# A minibinder for a Caldibacillus debilis transcriptional antiterminator

The target is a transcriptional antiterminator from Caldibacillus debilis, or possibly one domain of it.

Target sequence: MIMRFQELTTRLELLQEQGLINEKVCRVTESVFEELARLVKKDSIEQAEMVFTHLPLALMRIVNGENIDRPDPFILEEMKRSEHFPVAETLVHFIEKLWEKSLPQGEKDFLYIHFINLLNINQGGDELEDCHRGTSGEEGDRRKN

Starting binder: NRRKEFAEALEELIKRFDSRFEELLEELRRNPGSEEIKREIKELADEYYEEFGEIFREMARAR

Co-folded model of the target and the binder:
């Protein structure tokens, strides 16, 4: 499953038209997609549907004054060990800057986990790169010079 | 290996919930303003949280 920016905006427009999210939430969510795409150097993001379903709904929970519990402690421990955790923190900070407020800890924890997962898939594709290293075929003679 | 099994479980979870979410969005488009469908969307998000957390808990316990 892969998502491009236009597919995101189509989903957000429906959710906004139906009153599930507001305009500011749409804009923050779109900005996060663009920042993620920039960080992973792709114009489409694999398995992005989770993040872009949960982020706008999470922001609306905050607008509505609702909170969620923190994730299971085992999850929090694994999260902090990830090599992607510093980048995930940067993304949440980016959201807080656009939102102009700190997010509740439960929402931040889930966002960290989602961003770590996305970064693993879109940057940590070591298995795919290894598999694709066949020397056959396309090599041709690239005589540039 | 366990990382491959974990990745497959996560991918299947994502596809299943995204498919379900898409169906609810389509129903909402055909029935604008339905409070029932809007609740189902929010509950689907909560169910996802629980299953997502369970997969990660299993990984964290990996022997």

All structures and outcomes here are computed predictions, not experimental measurements.

## Target Gln18, Met50 and the binder's periphery

The first variant pairs L28A with K38R, and its predicted effect on binding is unfavorable. In the starting design, binder Leu28 rests against target Gln18, while binder Lys38 hydrogen-bonds to the Gln18 backbone and lies along Gln18 and Leu20. The variant has no reliable bound model. Shortening the leucine or broadening the lysine's tip could disturb this edge, but the effects cannot be separated. The starting design remains the current lead.

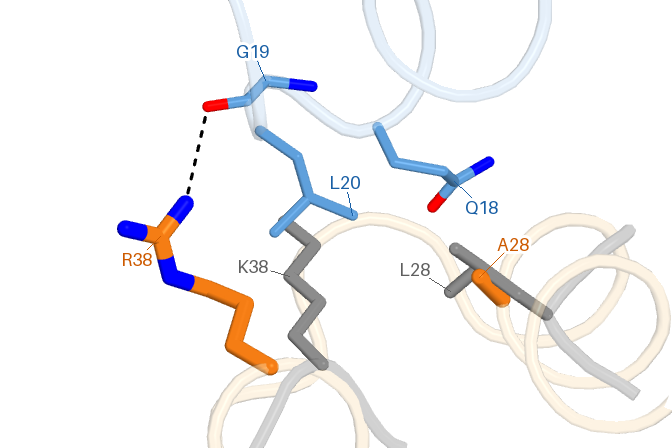
K38R and L28A near target Gln18, Gly19 and Leu20, with old side chains gray, new ones orange and target residues blue. Here and below, any dashes link polar atoms that lie close in one sampled model; only those that persist from model to model count as bonds in the text.

Benchmarked against the current lead, the Y48I variant ranks far higher for predicted binding. On the binder's second helix, Tyr48 contacts target Met50 and His114; Ile48 keeps Met50 and meets His54 instead. Elsewhere, binder Ile14 reaches target Asn117, binder Tyr49 reaches Glu107, and binder Phe56 reaches Met79. The compact hydrophobic side chain probably lets both helices settle more closely. This variant becomes the current lead.

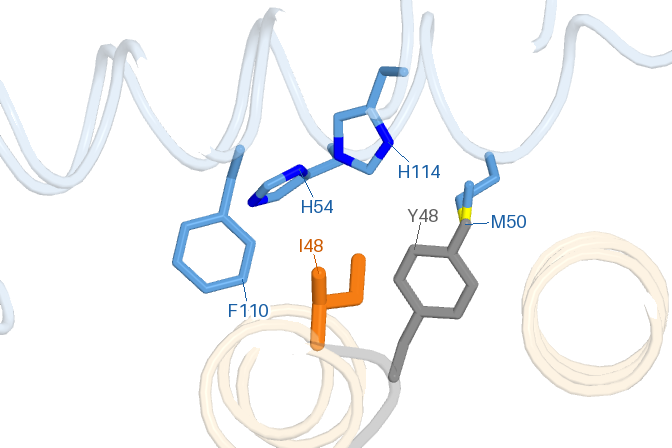
Y48I with target Met50, His54, Phe110 and His114.

The next mutation is K4E, and predicted affinity is maintained. Neither lysine nor glutamate at this first-helix position makes a lasting target contact, which may be why the charge reversal matters little. It is not retained.

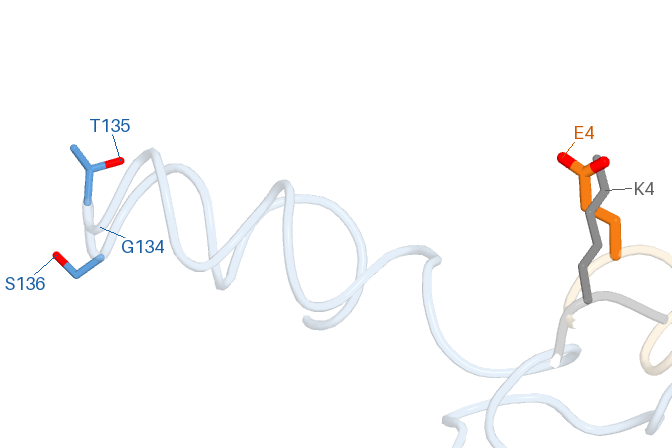
K4E with target Gly134, Thr135 and Ser136.

## From target Leu20 to the aromatic contacts

For K38P with I41M, the model indicates severely impaired binding. Binder Lys38 holds target Gln18 and Leu20, and binder Ile41 grazes Leu20 and Leu57. The variant docks differently, with neither new residue in steady contact. Proline cannot supply lysine's side-chain hydrogen bond and tends to distort helices, though methionine may also contribute. Both are discarded.

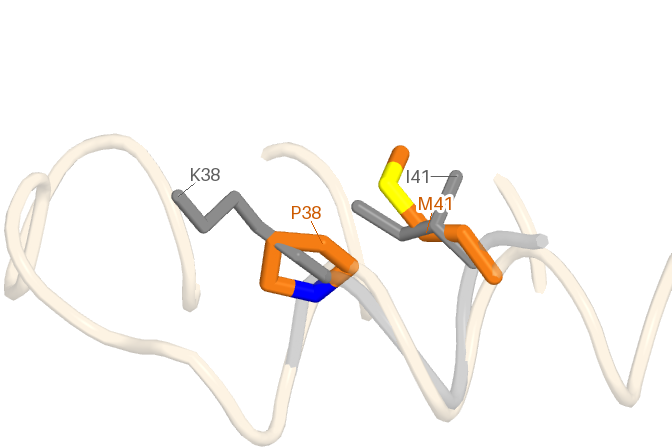
K38P and I41M, with the old binder laid onto the new pose.

With E22R and F52Y in place, predicted binding is much weaker than for the current lead. Binder Glu22 lies near the like-charged target Glu49, and Arg22 makes a salt bridge there. Binder Phe52 nestles against target Met50, Phe110 and Ile113; Tyr52 trades Ile113 for a hydrogen bond to His114. Binder Phe56 gains target Phe110 but loses Met79, and binder Tyr49 loses Glu107. The new polar bonds may not repay the rearranged packing, but neither mutation can be blamed alone. The lead stands.

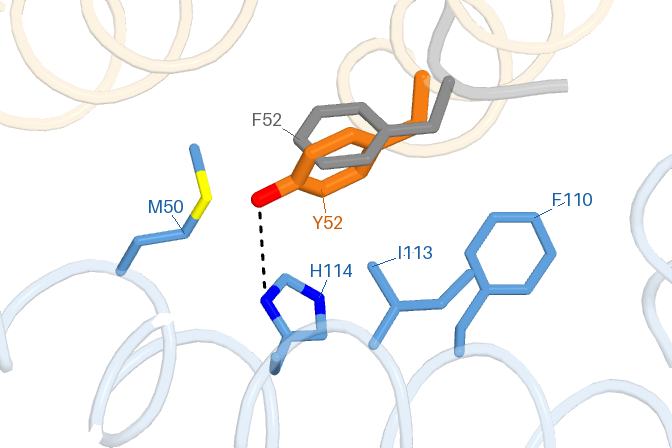
F52Y with target Met50, Phe110, Ile113 and His114.

L25V with F56W is predicted to be highly unfavorable. Binder Leu25 lies against target Arg11 and Leu14, and binder Phe56 fits among Ile75, Glu78, Met79 and Ile113. No convincing complex emerges for the variant. Valine may fall short, tryptophan may crowd its site, or both, and the pair is dropped.

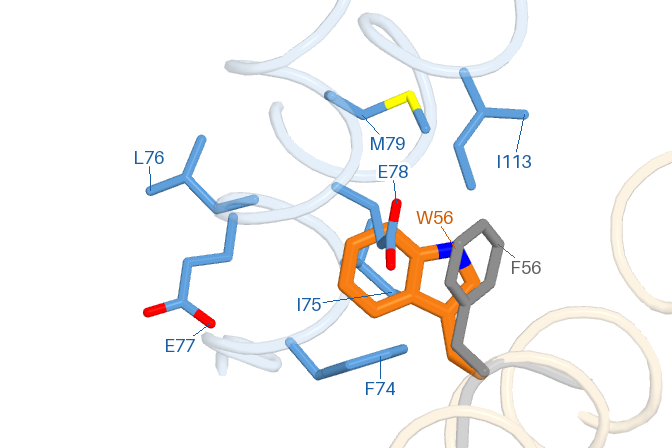
F56W, with the variant laid onto the earlier pose, beside target Phe74, Ile75, Met79 and Ile113.

## Around target His54 and Leu57

Compared with the current lead, the I48F variant ranks far lower for predicted binding. Binder Ile48 sits against target Met50 and His54, whereas the phenylalanine variant cannot be placed reliably. Since tyrosine also fares poorly here, ring bulk seems a likelier problem than the hydroxyl group. Ile48 stays.

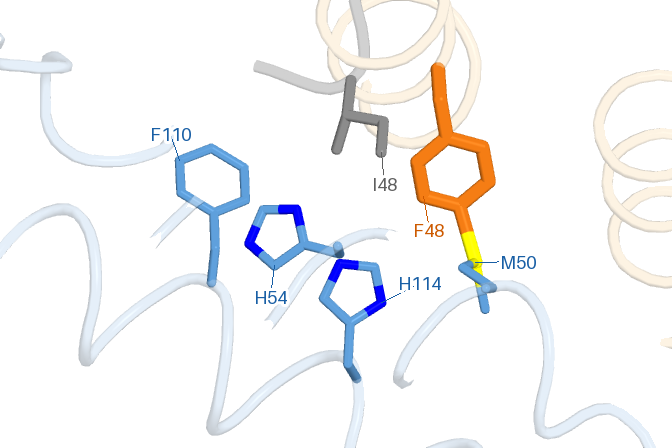
I48F with target Met50, His54, Phe110 and His114.

After I41T, predicted affinity worsens sharply. Binder Ile41 only brushes target Leu20 and Leu57, yet this smaller, polar replacement leaves the binding mode uncertain. Such light contacts do not explain so large an effect; isoleucine may also support the binder's own fold. The mutation is rejected.

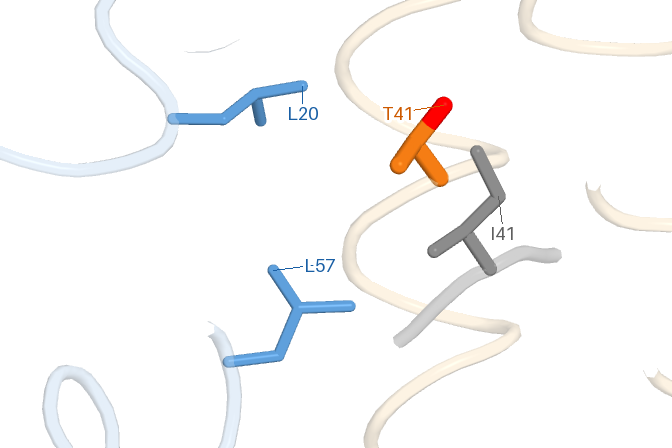
I41T with target Leu20 and Leu57.

For I41F, the model indicates greatly impaired binding. A large ring replaces the binder isoleucine beside target Leu20 and Leu57, and again no dependable complex results. Taken with threonine, this suggests that the position needs isoleucine's shape as well as its hydrophobicity. Ile41 is kept.

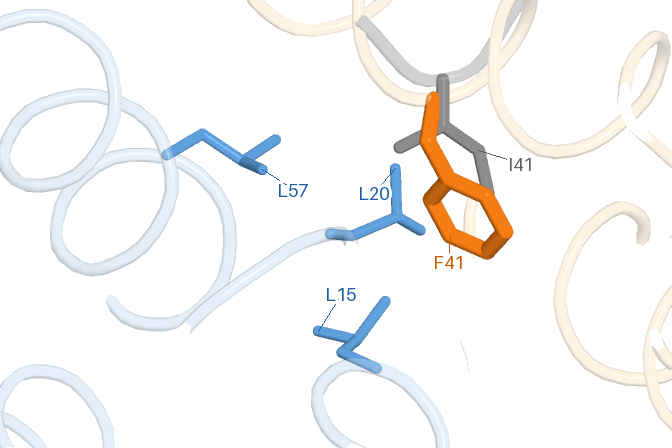
I41F with target Leu15, Leu20 and Leu57.

## The ends of the binder

With E8S in place, predicted binding is about the same as for the current lead. Neither residue at this first-helix position engages the target consistently, so there is probably little to gain or lose. Glu8 remains.

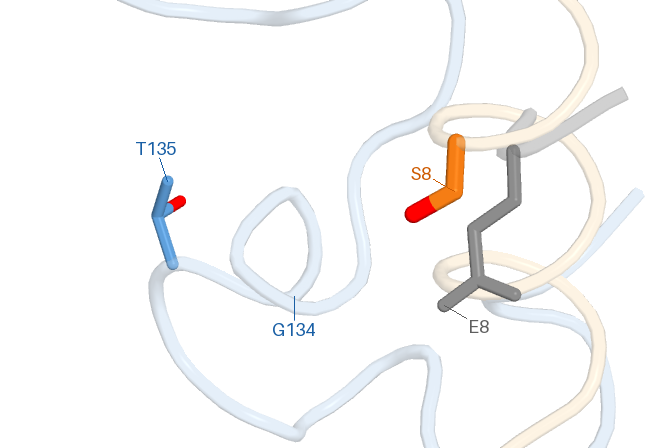
E8S with target Gly134 and Thr135.

M59W has a strongly unfavorable predicted effect. Late in the binder's second helix, methionine and tryptophan both contact target Glu78. Binder Phe52 gains target His114, while binder Ile14 loses Asn117. The rigid ring may shift the binder, though these modest changes do not account for the size of the loss. Met59 stays.

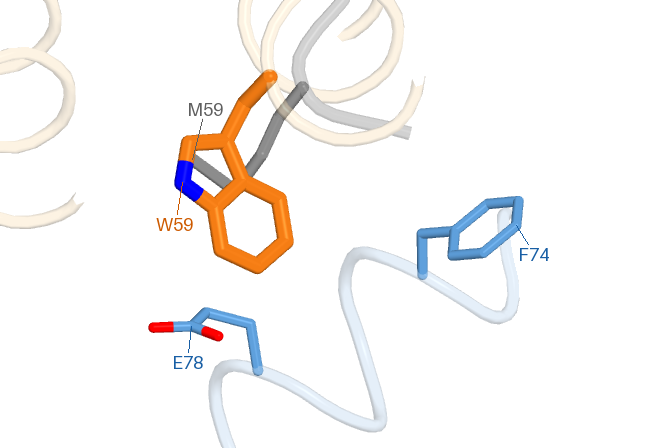
M59W with target Phe74 and Glu78.

Measured against the current lead, the A60K variant ranks higher for predicted binding. Binder Ala60 and Lys60 both touch target Phe74. Lysine's long hydrocarbon stem may cover more of the ring, and its charge may suit this acidic neighborhood, but the contacts do not settle the reason. The mutation joins the current lead.

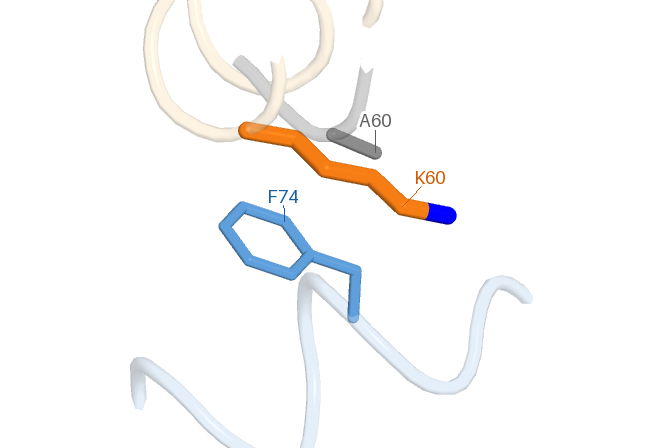
A60K with target Phe74.

## Target Arg61 and the central face

The next variant combines K4E and A45D, and predicted affinity improves. Binder position 4 still makes no lasting contact. On the second helix, Ala45 touches only target Leu57; Asp45 keeps that contact, hydrogen-bonds to His54 and forms a salt bridge with Arg61. Binder Tyr49 gives up its own hydrogen bond to His54, and binder Phe52 gains His114. Because K4E alone was neutral on an earlier lead, the gain probably comes from the carboxylate meeting these polar partners. Both mutations are carried forward.

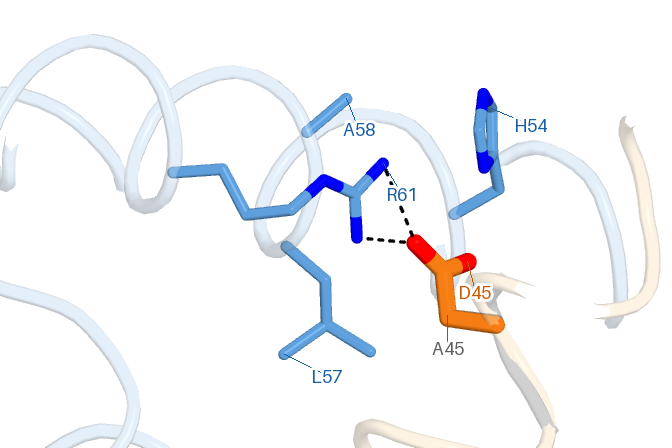
A45D with target His54, Leu57, Ala58 and Arg61.

For I48F on this updated lead, the model indicates heavily impaired binding. Binder Phe48 keeps target Met50 but exchanges His54 for His114, as the original tyrosine does. Neighboring binder Tyr49 loses its packing with target Arg61 and Glu107, along with its hydrogen bond to Glu107. A ring at 48 thus appears to unseat its neighbor, and Ile48 is retained.

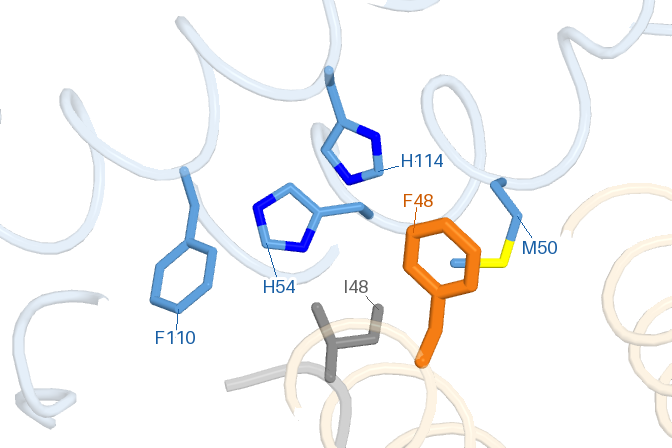
I48F with target Met50, His54, Phe110 and His114.

## The first helix along target Met50

With I14L and F21L in place, predicted binding is weaker than for the current lead. Binder Leu14 preserves isoleucine's contacts with target Met50 and Asn117. Binder Leu21 preserves phenylalanine's with Met50 and Thr53, and adds Glu49. New contacts appear at binder Phe6, Leu10 and Glu11, but binder Lys15 loses target Gln47, Ile48 loses His54, and Tyr49 loses its packing with Glu107. The helices may shift at the center's expense. Neither mutation is kept.

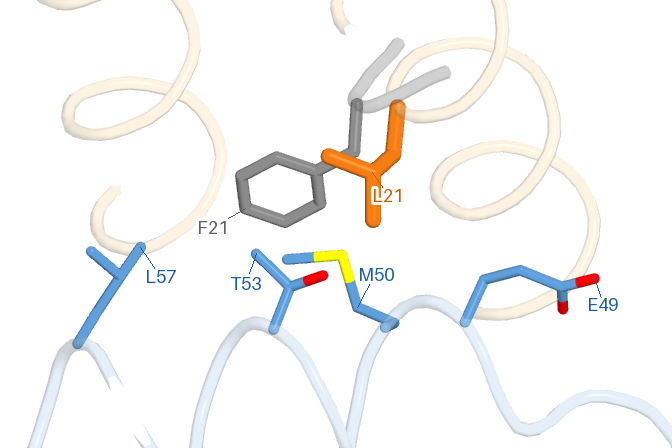
F21L with target Glu49, Met50, Thr53 and Leu57.

E11S has essentially no predicted effect. Binder Glu11 lacks a steady partner, and Ser11 just skims target Gln47 and Asn117. Binder Tyr49 gains target Ile68, and binder Lys60 forms a salt bridge with Asp72 while binder Arg63 loses one with Glu78. These changes may offset each other, and the lead is unchanged.

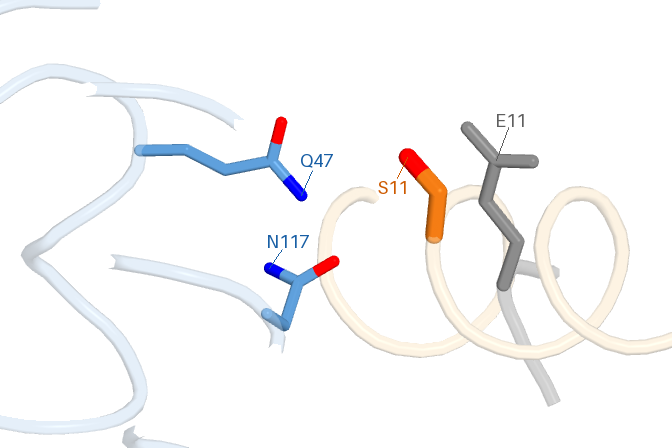
E11S with target Gln47 and Asn117.

F21L alone is predicted to be unfavorable. Binder Leu21 again contacts target Glu49, Met50 and Thr53, and binder Glu11 gains Ile121. However, binder Ile14 and Phe17 lose Met50, and binder Asp18 loses its packing with Glu49. The ring at 21 probably helps seat the first helix. This mutation could suffice to explain the paired variant's decline, leaving I14L unresolved. Phe21 stays.

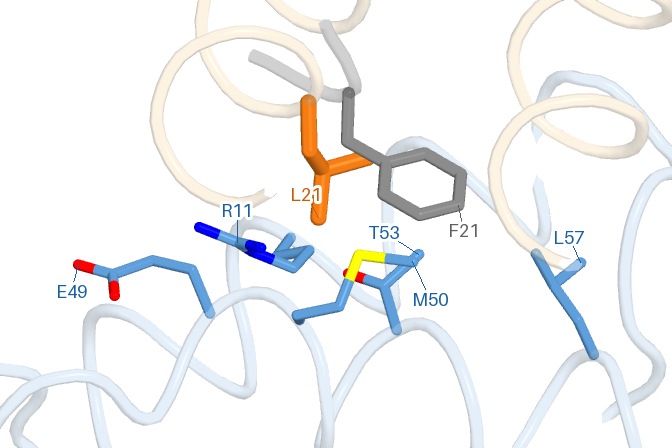
F21L with target Arg11, Glu49, Met50, Thr53 and Leu57.

## What the target asks of a binder

The best design carries K4E, A45D, Y48I and A60K. It ranks far above the start for predicted binding, and its interface is modelled with confidence.

Final binder: NRREEFAEALEELIKRFDSRFEELLEELRRNPGSEEIKREIKELDDEIYEEFGEIFREMKRAR

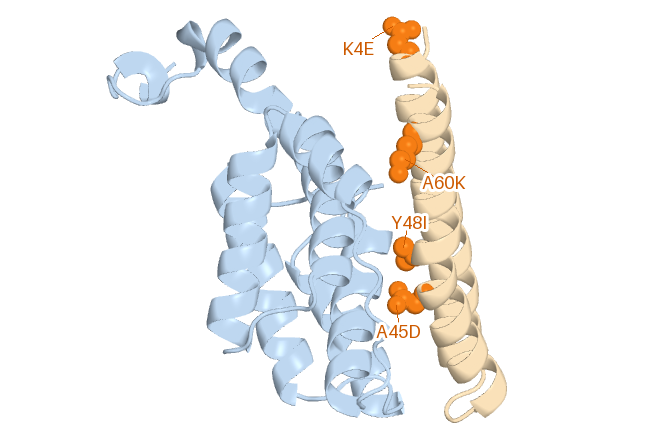
The whole final complex, with the target pale blue, the binder pale orange and side chains that differ from the start as orange spheres.

The predictions favor a closely fitted hydrophobic center around target Met50, formed by binder Ile14, Phe17, Phe21, Ile48 and Phe52. Position 48 does best with compact isoleucine, whereas position 21 prefers its ring to leucine. Beside this center, the models favor a carboxylate at binder position 45 facing target His54 and Arg61, with binder Tyr49 hydrogen-bonding to Arg61 and Glu107.

At one end, binder Phe56, Met59 and Lys60 cover the region around target Phe74, with lysine preferred to alanine at 60. At the other, binder Leu25, Leu28, Lys38 and Ile41 meet target Leu14, Gln18 and Leu20. The case for keeping binder positions 22, 25, 28, 38, 52 and 56 rests on paired mutations and is less certain.

The predictions argue against aromatic rings at binder positions 41 and 48, threonine at 41 and tryptophan at 59. Binder positions 4, 8 and 11 tolerate the changes tried. New polar bonds appear most useful when the surrounding packing survives.